# Shaping a minibinder for a DUF4258 protein

A phenylalanine on a β-strand offers a broad, nonpolar ring to anything approaching this site on the target, a DUF4258 domain-containing protein from Pseudomonadota. The site also includes other hydrophobic side chains, several acidic residues and part of a helix. The structures and binding effects described here came from computation, not measurement.

Target sequence: MSERGVSFEDVVFALQSGGLLDDLVHPNKERYPNQRIFVVRIDDYAWLVPYVEDDKAFFLKTIIPSRKATKEYLRG

Starting binder, a 94-residue helical minibinder: MNKMERAKKYFKKIVRKLLESSESEVDERAAEELLDLLENDSIAEAAERVKGSPELQKVFYAGKKLARKEASEEEASGLRGLGAAVIIPMGSSQ

Structure prediction before any mutation:
Amino acid sequence: MSERGVSFEDVVFALQSGGLLDDLVHPNKERYPNQRIFVVRIDDYAWLVPYVEDDKAFFLKTIIPSRKATKEYLRG
Amino acid sequence: MNKMERAKKYFKKIVRKLLESSESEVDERAAEELLDLLENDSIAEAAERVKGSPELQKVFYAGKKLARKEASEEEASGLRGLGAAVIIPMGSSQ
């Protein structure tokens, strides 16, 4: 069981409920040159969701809790 | 207005543009249905309907393609989120 229990379904629900905070280019371009990251609000916390988009579909890769993003996007 | 609400508003404008374009290959009835869903239903409800309809999917993709030519970075960012919310992603665990 994950530490926070956040699933990809939770991410999709958050996106459908207005929880998209930002959409960033992946900072590790050497390892992940074609990935972007959604910043998503779930339960008053910000999660980083690396993904790849092709012409027809989105592929969410993982879900990472972020204290830094929580402070940056949800706080003062 | 949150980012997804702005994206939805912008995407409705794109779909209207598809309907008005003689170049568009989209099914007019499907485009009108998508507009109605975006106007009157939650994003979750719209996503369920789109997944069940190849015609609505075609309109959605045509709209994404048109938007890529015109959207500002902020609009494009919102549309990527809307796209993910509407088209269920396959979170591969390989």

That phenylalanine is target F58. In the starting model, the binder's fifth helix lay across it and target F38, while helices 1, 3 and 4 reached the surrounding surface. Each design below was made from, and compared with, the best one so far, called the reference. All substitutions were in the binder.

## 1. K64R/R80E

K64R/R80E was predicted to impair binding. In the starting reference, K64 on helix 4 formed a salt bridge with target E53, and R80 on helix 5 formed one with target D23 while resting against R36 and F58. The variant could not be placed reliably. Glutamate at 80 would face the like charge of D23, a plausible cost, but the substitutions were not separated.

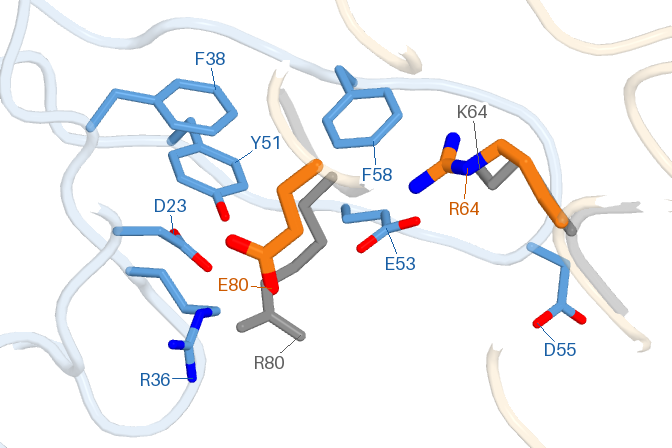
K64R/R80E laid onto the reference pose near target D23, R36, E53 and F58, with old side chains gray, new ones orange and target residues blue. The close-ups each come from a single predicted structure, whose polar contacts are dashed; the description keeps to bonds found in a majority of the models.

## 2. S77H

The predicted effect of S77H was negative. S77, on helix 5, had only grazed target L20 and D23, and with histidine the binder's position became uncertain. A rigid ring may have fitted poorly where a small hydroxyl had sat.

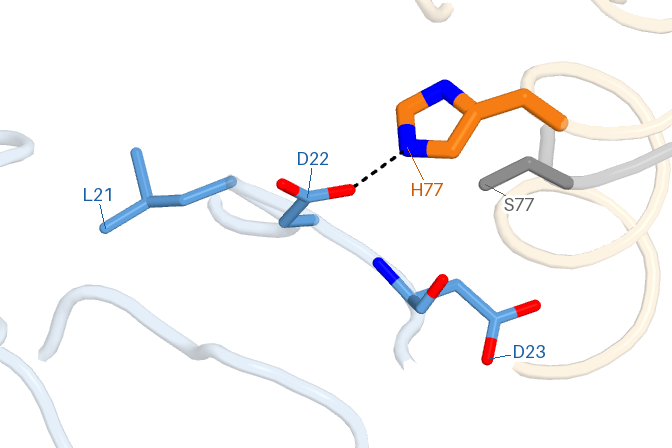
S77H beside target L21, D22 and D23.

## 3. K3P/A44S

Predicted affinity was lower with K3P/A44S. K3 on helix 1 had leaned on target L20, and A44 on helix 3 on target Q16. No dependable model of the new complex emerged. Proline can disturb a helix and serine makes a small contact more polar, so either could have contributed.

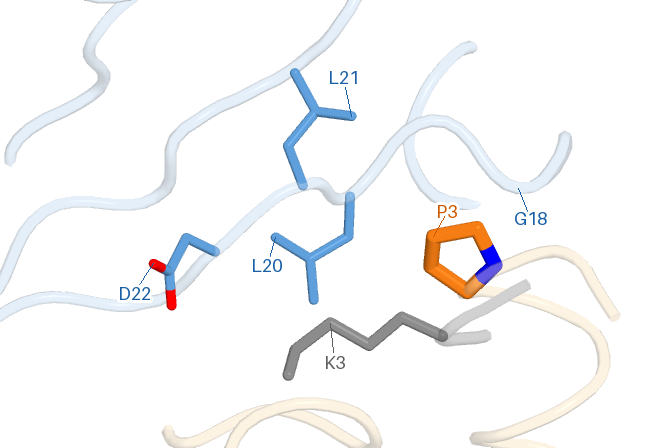
K3P laid onto the reference pose near target G18, L20 and D22.

## 4. I87L

I87L was predicted to improve binding and became the reference. The isoleucine on helix 5 had just brushed target K56, and the leucine made no persistent target contact, so contacts did not explain the gain. Leucine generally suits helices better than β-branched isoleucine, which may have helped.

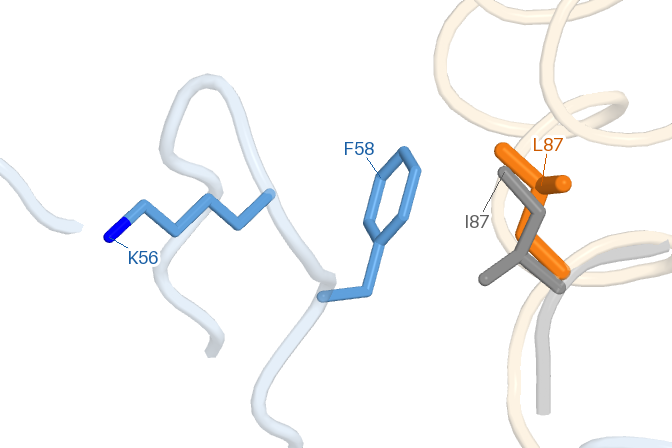
I87L near target K56 and F58.

## 5. M4E/R80S

With M4E/R80S, predicted affinity fell sharply. M4 on helix 1 had covered target G18 and L20, and R80 had paired with target D23. The variant found no trustworthy placement. Glutamate put a charge at a nonpolar contact, while serine lacked arginine's reach and charge; their shares of the loss were unknown.

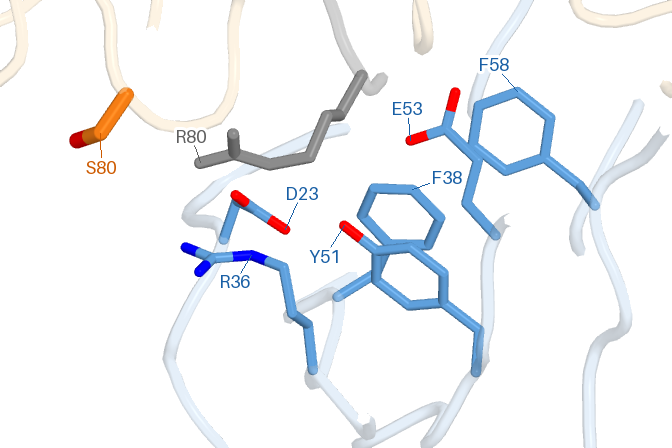
R80S laid onto the reference pose near target D23, R36 and F58.

## 6. S77Y

S77Y had a negative predicted effect. In the current reference, S77 donated a hydrogen bond to target D23. Tyrosine instead lay against D22 and D23, and binder K3 lost its contact with target L20. Setting a ring against acidic residues was apparently a poor trade, consistent with the histidine result.

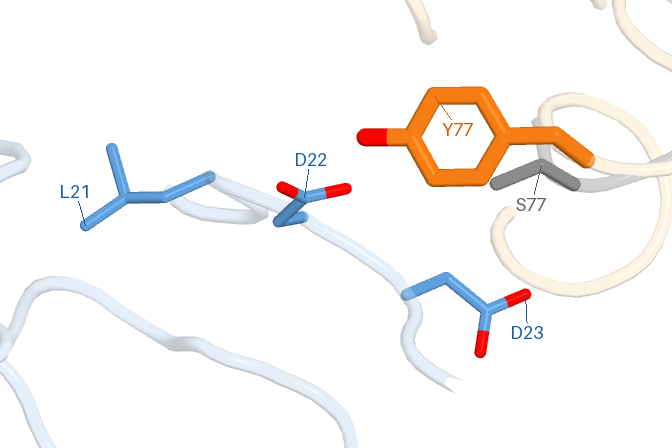
S77Y next to target L21, D22 and D23.

## 7. K3M/G83A

K3M/G83A was predicted to improve binding greatly, and both substitutions were carried forward. M3 kept lysine's contact with target L20 and extended to D22. On helix 5, G83 had hardly reached target F58, whereas A83 rested on it. Binder S77 also settled against target D23, and binder P89 against target V12.

Methionine offers an uncharged, flexible partner for a leucine, while alanine adds a methyl group and stabilizes helices relative to glycine. Either or both could account for the gain.

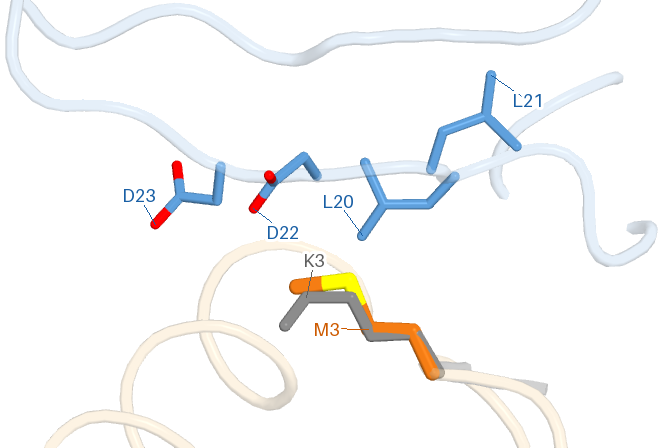
K3M alongside target L20, D22 and D23.

## 8. I43V/K64L

The predicted effect of I43V/K64L was positive, making this the new reference. V43 on helix 3 preserved isoleucine's contact with target Q16. K64 had bridged to target E53 and touched F58, but L64 had no lasting target contact, and binder M4 left target L20.

Meanwhile, binder R68 on helix 4 came against target D55 and hydrogen-bonded to its backbone, and R80 reached target E53. These arginine contacts may have compensated for the lysine, though neither substitution could be credited alone.

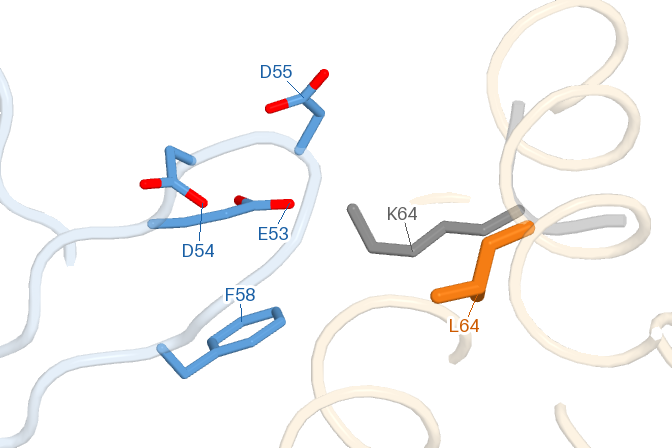
K64L near target E53, D55 and F58.

## 9. S77R/P89S

Predicted affinity was much lower for S77R/P89S. R77 retained serine's contact with target D23 and added a salt bridge to D22. Farther along helix 5, P89 had sat against target V12, whereas S89 merely skimmed Q16. Losing proline's nonpolar contact or its backbone constraint may have outweighed the new charge pair.

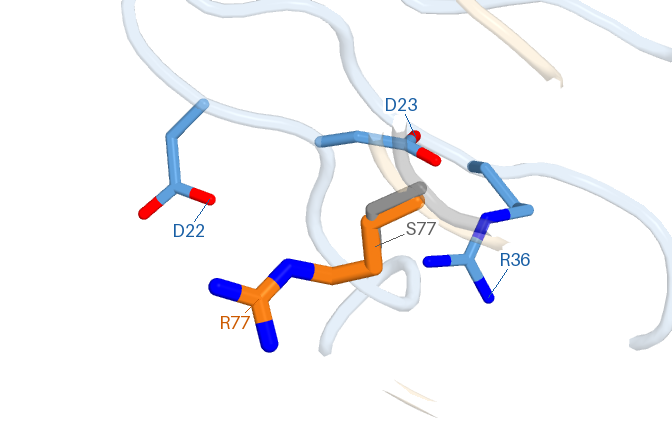
S77R with target D22, D23 and R36.

## 10. S77R

S77R alone left predicted binding essentially unchanged, and the reference stayed. Arginine again bridged to target D22 and touched D23. Exposed salt bridges often barely repay the cost of shedding water and ordering a long side chain. This result pointed to P89S as the main liability in design 9. It also suggested that ring shape, more than size, had been the trouble at 77.

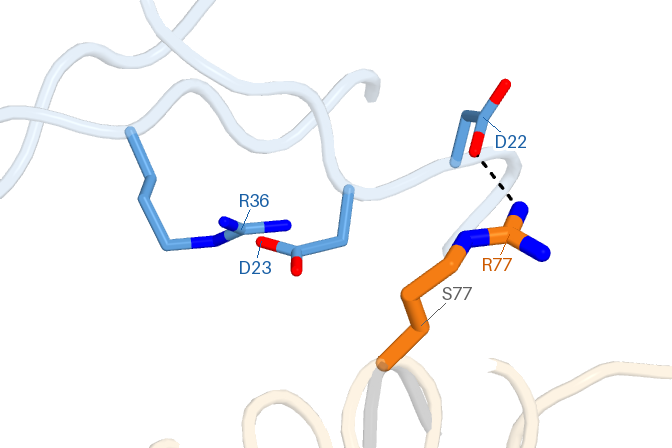
The single substitution S77R near target D22, D23 and R36.

## 11. Y61R/G81A

Y61R/G81A was predicted to impair binding severely. On helix 4, R61 preserved tyrosine's hydrogen bond to the backbone of target K56 but no longer lay against that residue. On helix 5, G81 had been at the fringe of target L20 and F38, and A81 pressed on L20. Binder M3 lost target D22, and binder R68 lost its hold on target D55.

Arginine may have been a poor neighbour for a lysine, or the added methyl may have nudged the binder aside.

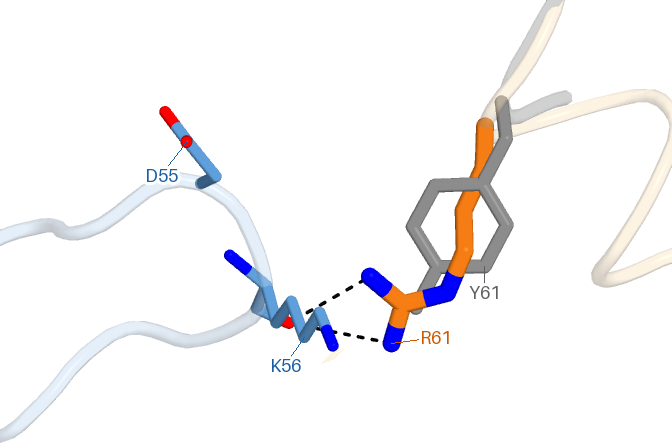
Y61R beside target D55 and K56.

## 12. M4R

M4R lowered predicted affinity. By now, M4 only brushed target L15. Arginine contacted target S17 and G18 and hydrogen-bonded to the S17 backbone, so the visible contacts did not explain the loss. One possibility is that a charged group was costly to accommodate here.

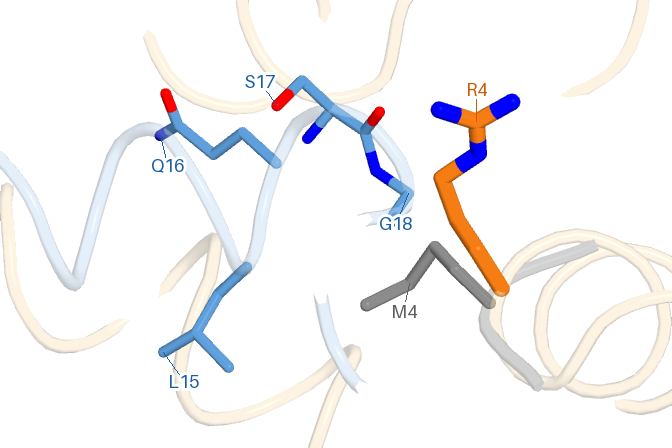
M4R near target L15, Q16, S17 and G18.

## 13. S77F/L87K

The predicted effect of S77F/L87K was strongly negative. In the reference, S77 touched target D23, and L87 had come to rest on target F58. The variant's binding mode was unresolved. Another ring at 77 and a charge beside F58 were both plausible causes.

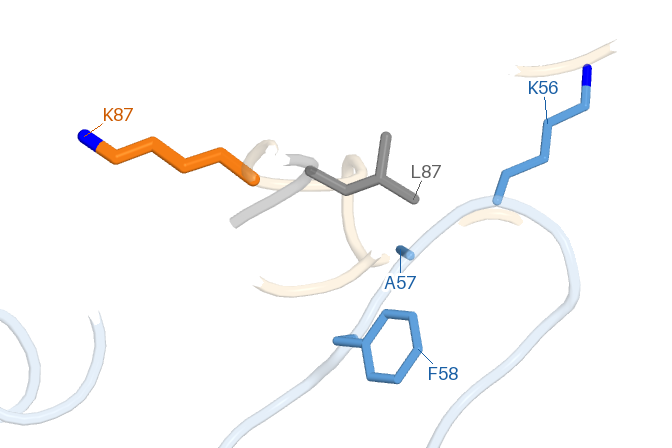
L87K laid onto the reference pose near target K56, A57 and F58.

## 14. R80N/A84N

R80N/A84N brought a large drop in predicted affinity. Besides bridging to target D23, R80 had stretched along R36, F38, E53 and F58, despite sharing R36's charge. A84, one helical turn away, had nestled against F38 and F58. The variant could not be positioned with confidence. Asparagine was probably too short to replace the arginine, too polar and bulky to replace the alanine, or both.

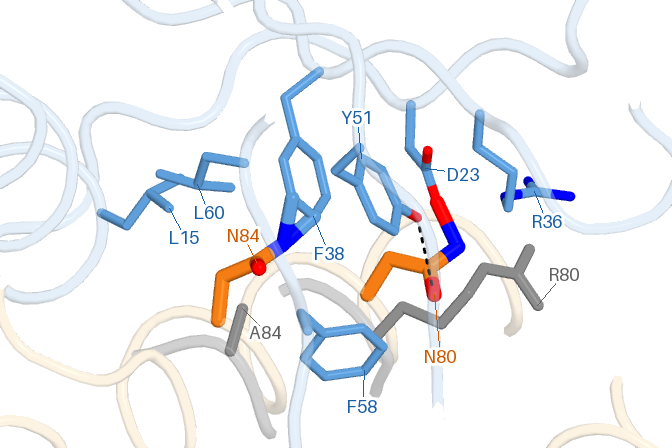
R80N/A84N among target D23, R36, F38 and F58.

## 15. S93D

S93D made no appreciable difference to predicted binding and was not kept. Neither serine nor aspartate, in the binder's C-terminal loop, maintained contact with the target, so the added charge presumably faced solvent.

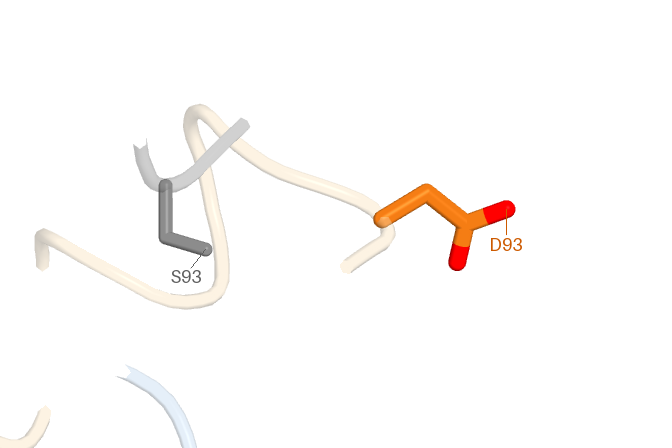
S93D with the old binder laid onto the new pose, with no target residue close enough to draw.

## 16. I88A/P89E

I88A/P89E was predicted to impair binding substantially. I88 on helix 5 had fitted against target V12, F58 and L60, which alanine scarcely reached. E89 gave up proline's contact with V12 and made a backbone-to-backbone hydrogen bond with F58. Binder Y61 lost its hydrogen bond to target K56, while R68 and S77 no longer rested on target D55 and D23, respectively. Stripping nonpolar surface from this patch probably unsettled the wider interface, though the substitutions were not tested separately.

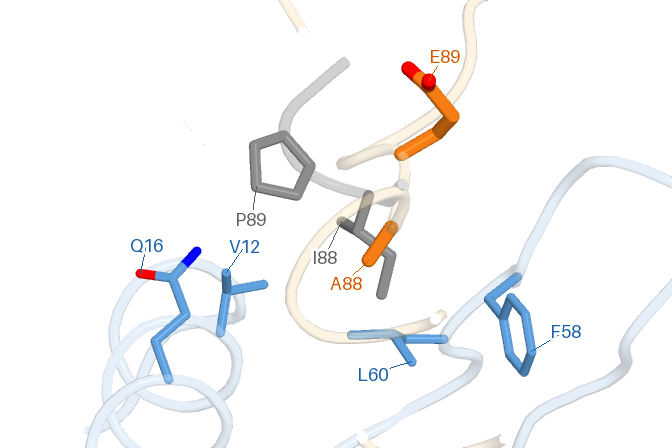
I88A/P89E near target V12, Q16, F58 and L60.

## The best design and what the target favors

Design 8 was the best overall, carrying K3M/I43V/K64L/G83A/I87L. Its interface was modelled confidently, and its predicted binding was far better than the starting binder's.

Final sequence: MNMMERAKKYFKKIVRKLLESSESEVDERAAEELLDLLENDSVAEAAERVKGSPELQKVFYAGLKLARKEASEEEASGLRGLAAAVLIPMGSSQ

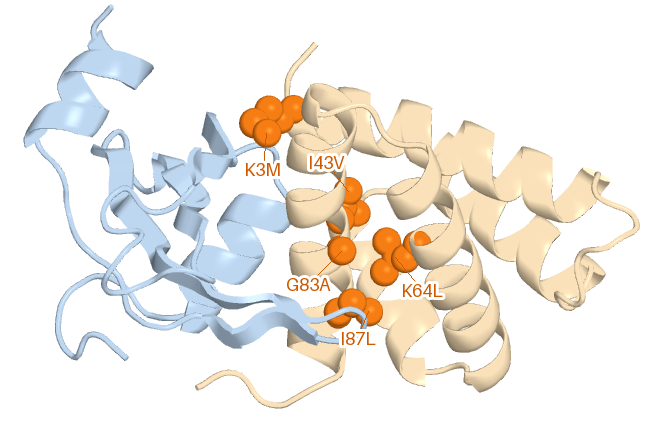
The whole final complex, with the target pale blue, the binder pale orange and side chains that differ from the start as orange spheres.

The predictions favor a helix presenting nonpolar side chains to target F58 and its neighbours. In the best design, that meant small alanines at binder 83 and 84, larger aliphatics at 87 and 88, and proline at 89 against target V12. Binder A85 met target L15 and Q16, with V43 and A44 also contacting Q16.

Around this core, the predictions favor long basic side chains for the acidic residues: binder R80 for target D23, and R68 for target D55 and E53, the latter through a salt bridge in the final model. They also favor keeping binder Y61 against target K56 and an uncharged M3 against target L20. Most of these preferences rest on modelled contacts or paired substitutions, so individual contributions remain uncertain.

The predictions argue against rings at binder 77, where serine or arginine served, and against charge at 4. They also disfavor replacing R80, making 84, 87 or 89 polar, and shrinking 88. An added hydrogen bond or salt bridge did not by itself raise predicted affinity, and the designs that gained all preserved the nonpolar core.